Scientist: This site on acylphosphatase from Motilimonas sets a strand edge beside a helix, mixing backbone hydrogen-bonding groups, greasy side chains and charges. How does an antibody Fv satisfy all three?

The target is: MAHIGVEVLVSGVVQGVGFRFFTTREAEKLEITGHVSNLADGDVRVEAYGDPANIKTLLAWLEHGPNSAKVAHLVAKEIPFKQVHAFTVE

The starting Fv is: VH: EVQLVESGAEVKKPGASVKVSCKASGYTSTSQYTHWVRQAPGQRLEWMGWISADSGDTKYSQKFQDRVTITRDTSASTAYMELSSLRSEDTAIYYCARGPNIELKIIFLNLNDYLKYWGQGTLVTVSS VL: QSALTQPASVSGSPGQSITISCTGTSSDLGGSNSVSWFQQHPGKAPKLMLYDVSNRPSGVSSRFSGSKSGNTASLTISGLQAEDEADYYCSSLTDDKRIVFGGGTKLTVL

Computed backbone of the complex, before any changes:
């Protein structure tokens, strides 16, 4: 299966709650590359590249995130695949 | 928190109709499907159909397609299942179920079969 | 007849592993990657234990695992515990976008 790219915007109480750390751990388990970052407006942005089935699993996890987060809204859009070698925090 | 709350139990006579509601709270996505599943006492789960919250499109089980109508009111975040020409064998618990609260704009991914959230069930009793 | 076939009952002792099978046609199950498993205790709504054959939702114990080969999907419960005693249902999303359920399996512990 060809790898895909997705952009996920996560809104709610999602900064300062370990969101980026736990997203990195989940992505690594799923062999997903890309990065997670805090945005100035309080949202978290995830850029993820991987097998579509593993991306689906990551999206299902992101609906709740870590226990300390309160996810209010999650939007996933397709973006062009990009070859990167790790999943990082930015 | 996502929750699905169904309308209360109903007692109906044969030949009547019943309309069960399923109100979703905590959902911010409009891309979800609501499924209806029933279970007669001591029997298996039976899928009745789904409705898309976004388009209003429906798909019905072949068994129920002549008697079931599934509708929704997007402004109230509520889906409805109406079953007509009731018989005693329609005595069952009627569940609604929905997938995760994710706005998905990726055409080859589908979370509609991931029935994560369930209503508490509505008992419909059909007796003379 | 689009029902998936499950054994009516299975049993095991605490700490054992058990496997519940779910068999269908190629159109109902063999060609589907959208196989789910549900646990149902008496008087409760079904709880999703696995989706897409083998994926666990958050909060579901790693003791629950799933697989599919050909026209048969399997749920395996390792380290069996008393609270695992329940009815278990498989389901599949068919090619024409309908859901079919198995007949259910009563799991008895001890």
């Amino acid at each position: 299966m060809a790898h895909i790219g997705v952009e996920v915007l996560v809104s709610g109480v999602v900064q300062g709650v370990g969101f980026r750390f736990f997203t990195t751990r989940e992505a690594e388990k799923l062999e997903i590359t890309g990065h997670v970052s805090n945005l100035a407006d309080g949202d978290v942005r995830v850029e993820a590249y991987g097998d579509p089935a593993n991306i689906k699993t990551l999206l299902a996890w992101l609906e709740h995130g870590p226990n300390s987060a309160k996810v209010a809204h999650l939007v996933a859009k397709e973006i062009p695949f990009k070859q990167v070698h790790a999943f990082t925090v930015e | 928190e996502v929750q699905l709350v169904e309308s209360g139990a109903e007692v109906k006579k044969p030949g009547a109709s019943v309309k069960v509601s399923c109100k979703a709270s905590g959902y911010t996505s409009t891309s979800q499907y609501t499924h209806w599943v029933r279970q007669a006492p001591g029997q298996r789960l039976e899928w009745m159909g789904w409705i898309s919250a976004d388009s209003g499109d429906t798909k019905y089980s072949q068994k129920f397609q002549d008697r079931v109508t599934i509708t929704r009111d997007t402004s109230a975040s509520t889906a409805y299942m109406e079953l007509s020409s009731l018989r005693s064998e329609d005595t069952a618990i009627y569940y609604c179920a929905r997938g995760p609260n994710i706005e998905l704009k990726i055409i080859f991914l589908n979370l509609n079969d991931y029935l994560k959230y369930w209503g508490q069930g509505t008992l419909v009793t059909v007796s003379s | 007849q689009s029902a998936l076939t499950q054994p009516a009952s299975v049993s095991g002792s605490p700490g054992q592993s058990i496997t519940i099978s779910c068999t269908g046609t190629s159109s109902d199950l063999g060609g589907s990657n959208s196989v789910s498993w549900f646990q149902q205790h008496p008087g409760k709504a079904p709880k999703l234990m696995l989706y897409d054959v083998s994926n666990r939702p958050s909060g579901v114990s790693s003791r629950f695992s799933g697989s599919k080969s050909g026209n048969t999907a399997s749920l395996t419960i390792s380290g069996l515990q008393a609270e695992d005693e329940a009815d278990y249902y498989c389901s599949s999303l068919t090619d024409d976008k309908r859901i079919v359920f198995g007949g259910g399996t009563k799991l008895t512990v001890l």

Colleague: Nothing here comes from an assay; the structures and all effects on binding are computed. I'll mark binder residues HC or LC, for heavy or light chain, numbered sequentially along each; unmarked residues are the target's. At the start, CDR-H3 does most of the work. HC E103 and HC K105 pair backbone to backbone with the strand at L74 and A76, while later loop residues and CDR-L2 meet the helix between K56 and H64.

Scientist: Is there any binding penalty from D to E at HC position 113?

Colleague: Yes, a large predicted penalty. HC D113, in CDR-H3, forms a salt bridge with K56, whereas the mutant cannot be placed reliably on the target. Glutamate keeps the charge, so its extra methylene may fit the loop poorly.

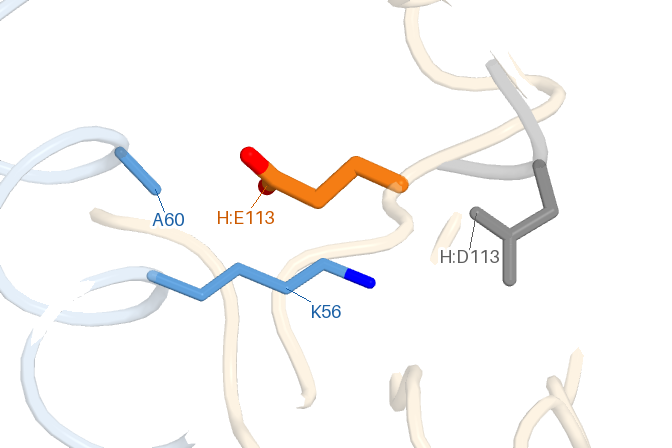
D to E at HC 113, overlaid on the earlier pose near K56 and A60, with the old side chain gray, the new one orange and target residues blue. Throughout, dashed lines are the polar contacts of just the one model drawn; the description keeps to bonds found in a majority of the models.

Scientist: Is binding better after K to L at HC position 105, or not?

Colleague: It's predicted to be far worse. HC K105 lies against K77 while its backbone bonds to A76. Leucine could offer the same backbone, yet no trustworthy pose emerges. Its branched aliphatic shape may suit this stretch badly.

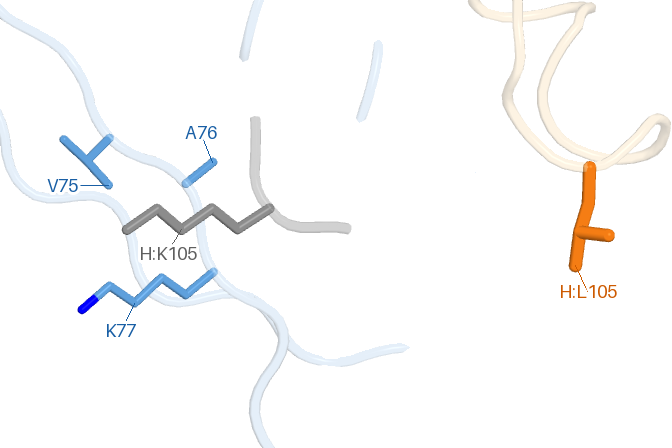
K to L at HC 105, overlaid on the earlier pose beside V75, A76 and K77.

Scientist: I'm tempted to drop E to R at HC position 103. Would I miss a better binder?

Colleague: No, drop it; predicted binding declines steeply. HC E103 bonds to the backbone of L74 and A76 and rests on V75. Arginine reverses the charge and adds length, but the mutant's placement is too uncertain to say which matters.

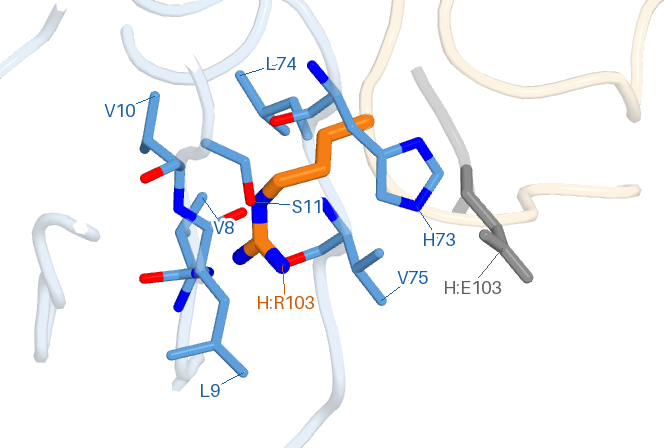
E to R at HC 103, overlaid on the earlier pose near V8 to S11 and H73 to V75.

Scientist: Suppose E to H at HC position 103 comes with L to V at HC position 104. What happens?

Colleague: Binding is expected to weaken greatly. In the baseline, HC E103 pairs with the strand and HC L104 only grazes L59 and A76. The mutant has no dependable pose, and I can't divide the blame.

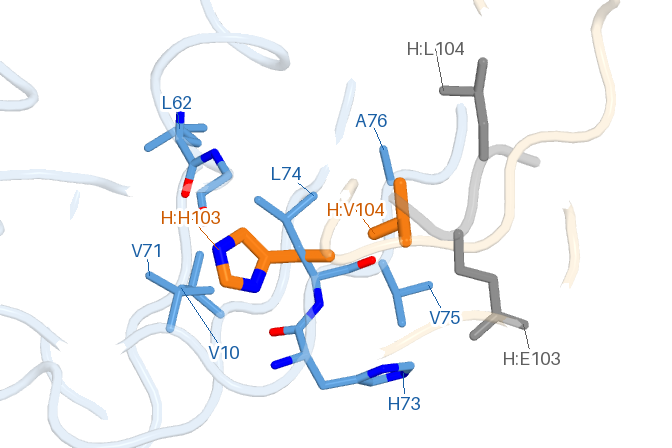
E to H at HC 103 and L to V at HC 104, overlaid on the earlier pose near E63 and H73 to A76.

Scientist: Which describes L to F at HC position 109: stronger than the baseline, or weaker?

Colleague: Weaker, by prediction. HC L109 sits on P52, while phenylalanine lies further along the helix, against I55, K56 and L59. Touching more residues doesn't help here, perhaps because accommodating the ring strains the loop.

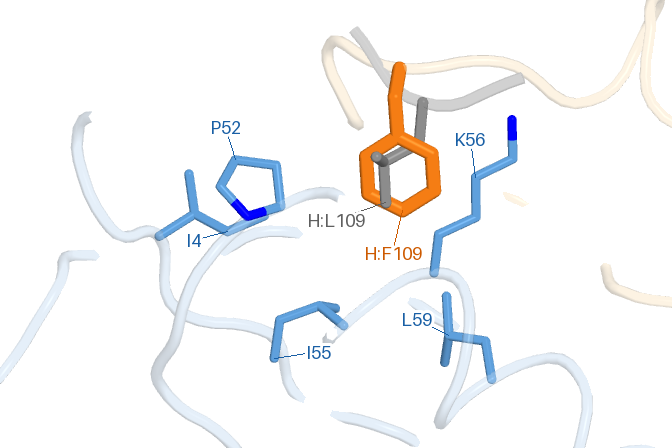
L to F at HC 109, with I4, P52, I55, K56 and L59.

Scientist: Should I to P at HC position 107, with Y to T at HC position 114, count as a gain of binding?

Colleague: Yes, a large predicted gain, and this becomes the baseline. The contacts don't explain it. HC 107 has no lasting target contact either way, threonine gives up the packing of HC Y114 on A60, and HC D113 loses its salt bridge with K56. Proline restricts the backbone and might preshape CDR-H3, but neither mutation is seen alone.

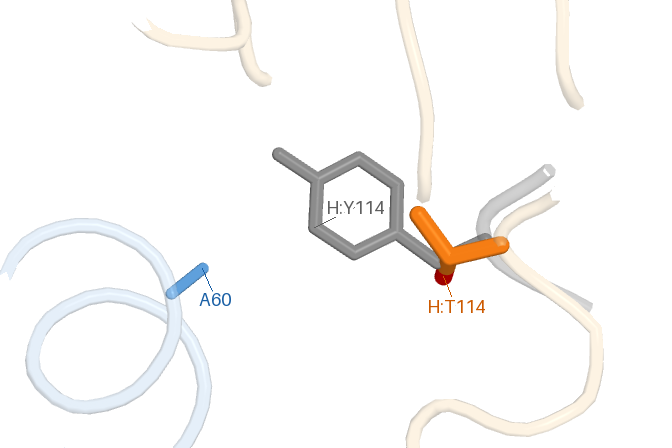
Y to T at HC 114, with A60.

Scientist: Any penalty from I to D at HC position 106?

Colleague: Yes, binding is predicted to suffer. HC I106 nestles against V6, A76, K77 and E78, and aspartate holds none of them. The pose shifts: HC E103 gains a backbone bond to E78, but HC T28 and HC N101 lose their hydrogen bonds to H73 and E63. Burying a carboxylate on this partly greasy surface, beside acidic E78, is probably too costly.

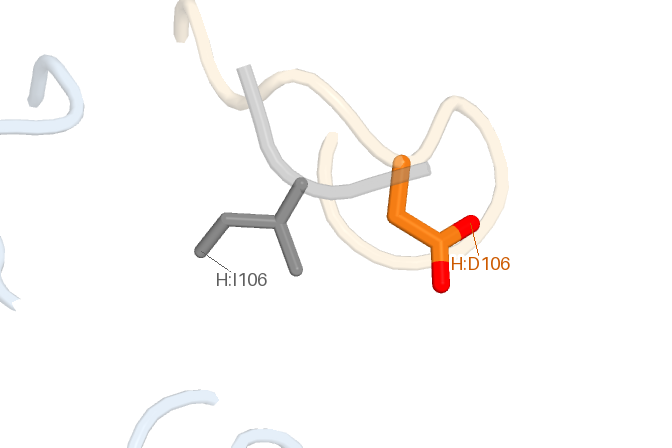
I to D at HC 106, with the old binder overlaid on the new pose.

Scientist: Is binding better with K to Y at HC position 105 plus L to I at LC position 29?

Colleague: No, it's modelled as worse. HC K105 lies against V75 and K77 and bonds to A76, whereas this tyrosine merely brushes A76. HC N101 also stops packing against E63. LC 29, in CDR-L1, stays off the target in both forms, and this pair alone can't tell us which mutation is responsible.

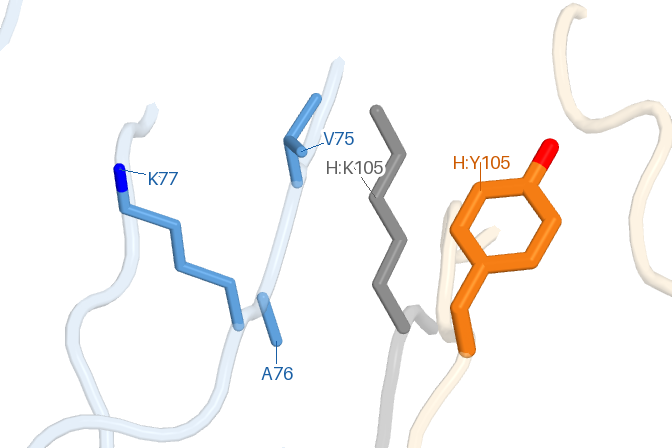
K to Y at HC 105, with V75, A76 and K77.

Scientist: Would I miss a better binder by dropping F to D at HC position 108 with Y to L at HC position 117?

Colleague: No, predicted binding declines. HC F108 covers I4 and E78, and HC Y117 both leans on E63 and hydrogen-bonds to it. Neither replacement keeps a hold. New packing by HC Y27 on H73 and HC P107 on E78 apparently can't make up for two lost rings, though their separate worth is unknown.

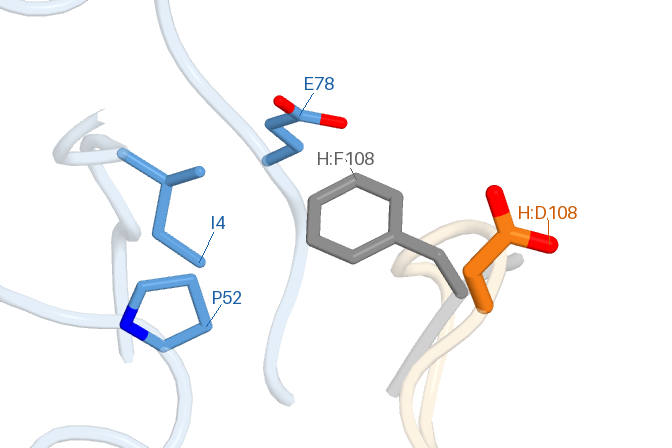
F to D at HC 108, with I4, P52 and E78.

Scientist: Suppose K to Y at HC position 105 goes in alone. What happens to binding?

Colleague: Little change is predicted, so the baseline stays. Tyrosine reproduces lysine's packing on V75 and K77 and its backbone bond to A76, so the positive charge seems dispensable. That points to LC I29, alone or combined with tyrosine, as the trouble in the earlier pair.

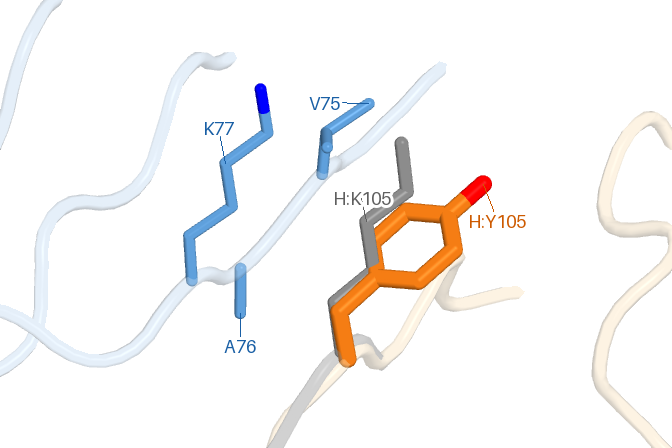
K to Y at HC 105, beside V75, A76 and K77.

Scientist: Does E to I at HC position 103 make a stronger binder or a weaker one?

Colleague: A weaker one, as computed. Isoleucine keeps the backbone bonds to L74 and A76 and the contact with V75. Elsewhere, LC N55 gains packing on T57 and HC T28 loses its hydrogen bond to H73. The local contacts don't reveal why glutamate is preferred.

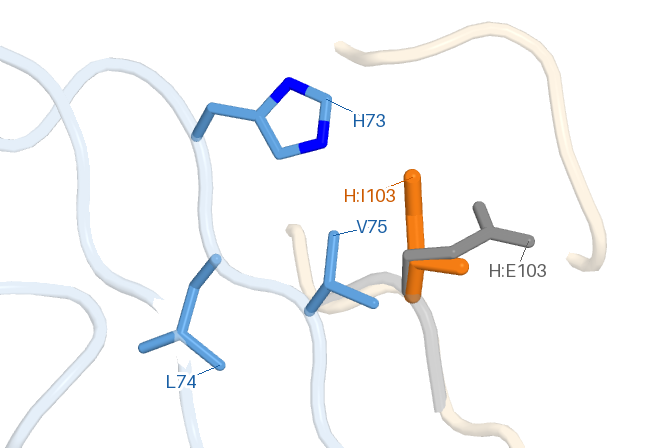
E to I at HC 103, with H73, L74 and V75.

Scientist: Is N to Q at LC position 55 a gain-of-binding mutation?

Colleague: Yes, it gains predicted binding and joins the baseline. LC N55, in CDR-L2, hydrogen-bonds to T57 on the helix. Glutamine carries the same amide one carbon further out, yet only skims T57 in this model, so the contacts leave the gain unexplained.

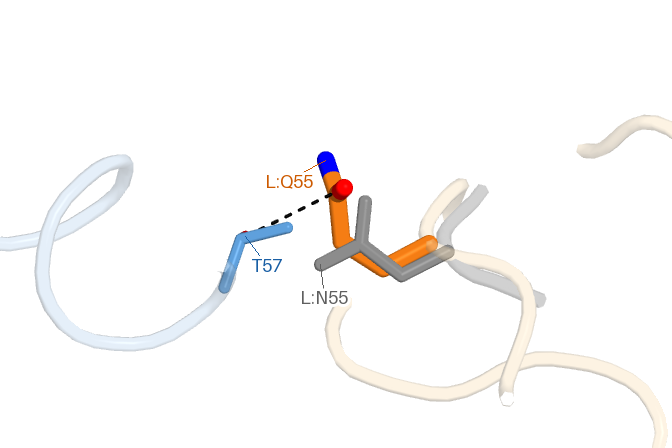
N to Q at LC 55, with T57.

Scientist: Any penalty from P to G at HC position 100 together with Q to D at LC position 55?

Colleague: Yes, a heavy one is predicted. Aspartate trades a faint touch on T57 for packing and a salt bridge with K56. But glycine keeps little of proline's contact with E63, and packing is lost between HC Y117 and E63 and between HC L109 and P52. A floppier CDR-H3 could outweigh the new bridge, though aspartate may itself be harmful.

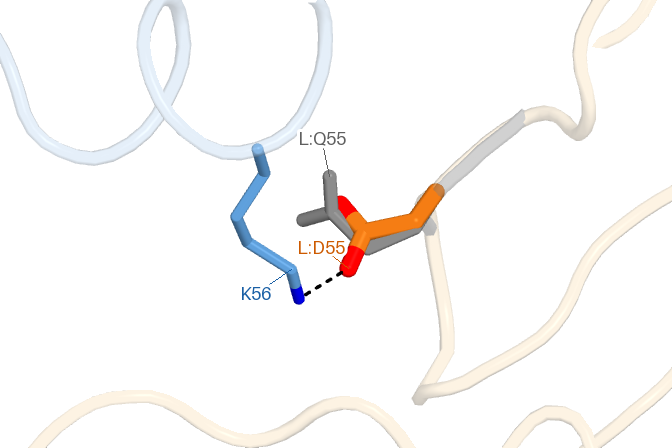
Q to D at LC 55 near K56, with the old binder overlaid on the new pose.

Scientist: Is binding better after K to Y at HC position 105 with L to F at HC position 111, or not?

Colleague: Better, yes, by prediction, and both enter the baseline. HC Y105 keeps lysine's contacts and adds a backbone bond to E78. HC L111 reaches only K56, whereas phenylalanine spreads across K56, L59 and A60, although HC L109 leaves P52. Since tyrosine alone is neutral on an earlier baseline, I suspect the broader cover of the helix helps, but the two may cooperate.

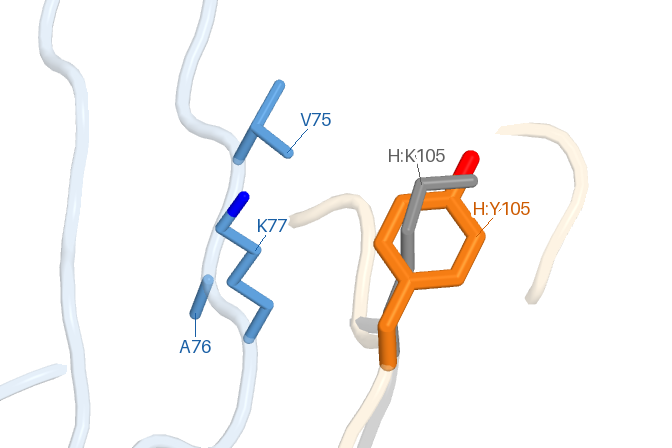
K to Y at HC 105, alongside V75, A76 and K77.

Scientist: I'm tempted to drop S to N at HC position 31. Would that cost me a better binder?

Colleague: No, it's expected to bind about the same, and it isn't kept. Neither small polar side chain engages the target steadily from this CDR-H1 position.

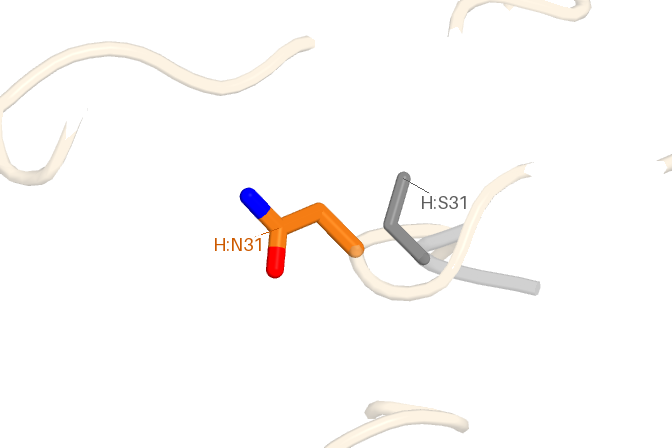
S to N at HC 31.

Scientist: Suppose we introduce F to D at HC position 111 and D to L at LC position 52. What then?

Colleague: Predicted binding weakens sharply. Aspartate abandons the ring's patch on K56, L59 and A60, while leucine gives up the salt bridge from LC D52 to K56 and scarcely reaches A53 and T57. HC Y105 also loses its bond to E78. Contacts return elsewhere, including the bridge from HC D113 to K56, without rescuing it. Both mutations plausibly mismatch the chemistry around K56, whose hydrocarbon stem suits a ring and whose tip suits an acid.

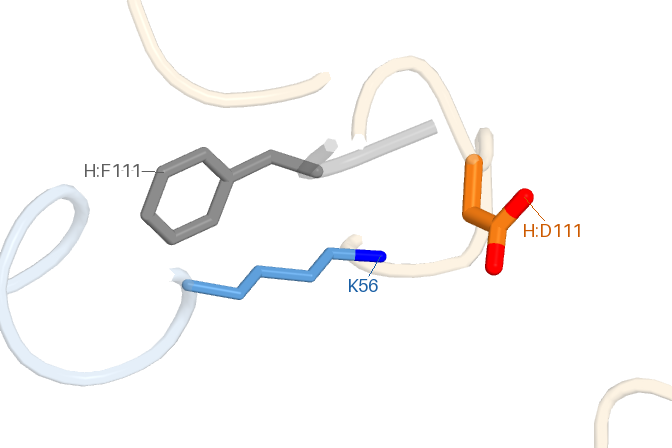
F to D at HC 111 near K56, with the old binder overlaid on the new pose.

Scientist: With Q to S at HC position 32 and N to T at HC position 110, is the binder stronger or weaker?

Colleague: Neither; it's modelled as about equivalent, so the baseline holds. HC 32, in CDR-H1, has no stable target contact in either form. HC 110 bonds to K56 through its backbone, which threonine does too.

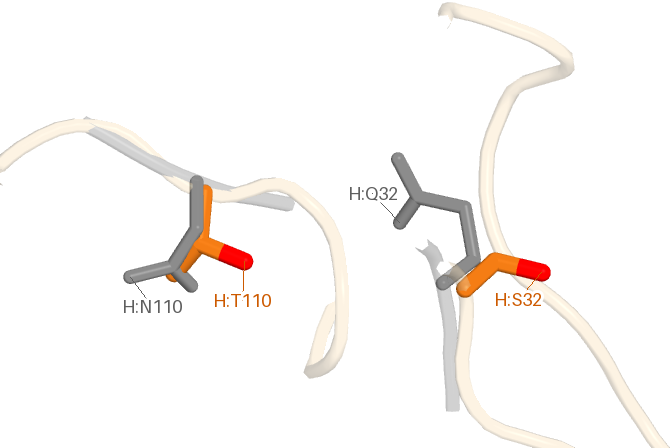
N to T at HC 110 and Q to S at HC 32.

Scientist: Should Q to S at HC position 32 with D to E at HC position 57 be considered a gain?

Colleague: No, the predicted effect is neutral, and neither is carried forward. HC 57 lies in CDR-H2 and, like HC 32, makes no persistent contact before or after.

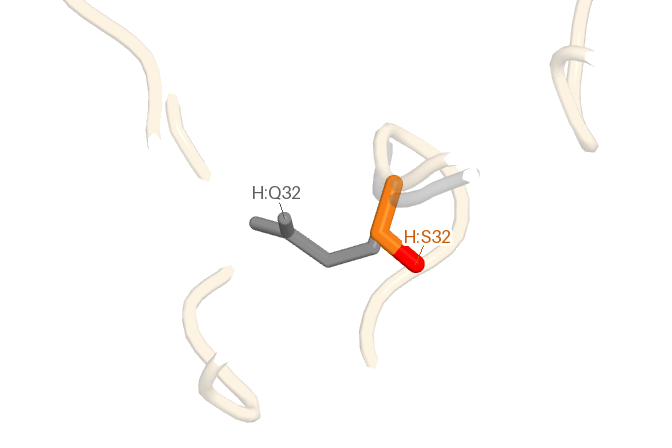
Q to S at HC 32.

Scientist: Which design comes out best overall?

Colleague: The one carrying K to Y at HC 105, I to P at HC 107, L to F at HC 111, Y to T at HC 114 and N to Q at LC 55. It is predicted to bind far better than the start, with a confidently modelled interface.

Its sequence is: VH: EVQLVESGAEVKKPGASVKVSCKASGYTSTSQYTHWVRQAPGQRLEWMGWISADSGDTKYSQKFQDRVTITRDTSASTAYMELSSLRSEDTAIYYCARGPNIELYIPFLNFNDTLKYWGQGTLVTVSS VL: QSALTQPASVSGSPGQSITISCTGTSSDLGGSNSVSWFQQHPGKAPKLMLYDVSQRPSGVSSRFSGSKSGNTASLTISGLQAEDEADYYCSSLTDDKRIVFGGGTKLTVL

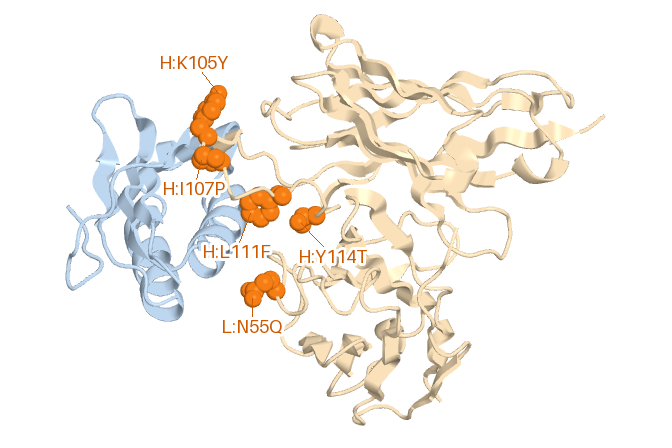
The whole final complex, with the target pale blue, the binder pale orange and side chains that differ from the start as orange spheres.

Scientist: So what does this target want from a binder?

Colleague: Along the strand, the predictions favor a CDR-H3 that pairs its backbone with L74, A76 and E78. Side chains matter even there: glutamate at HC 103, and tyrosine or lysine at HC 105. Around that pairing they favor hydrophobic packing, with HC I102 on L59 and L74, HC I106 on V6 and A76, and HC F108 on I4.

On the helix, they favor phenylalanine at HC 111 across K56, L59 and A60, an acid at LC 52 for K56, and glutamine at LC 55, which hydrogen-bonds to T57 in the final model. HC N101, HC K116 and HC Y117 hold E63. Proline at HC 107 and threonine at HC 114 are favored as a pair, despite making no steady contact.

They disfavor aspartate in place of the hydrophobic residue at HC 106 and, judging from double mutants, at HC 108 and HC 111. They also argue against replacing HC E103, and against leucine at HC 105, phenylalanine at HC 109, glutamate at HC 113, or glycine at HC 100 combined with aspartate at LC 55.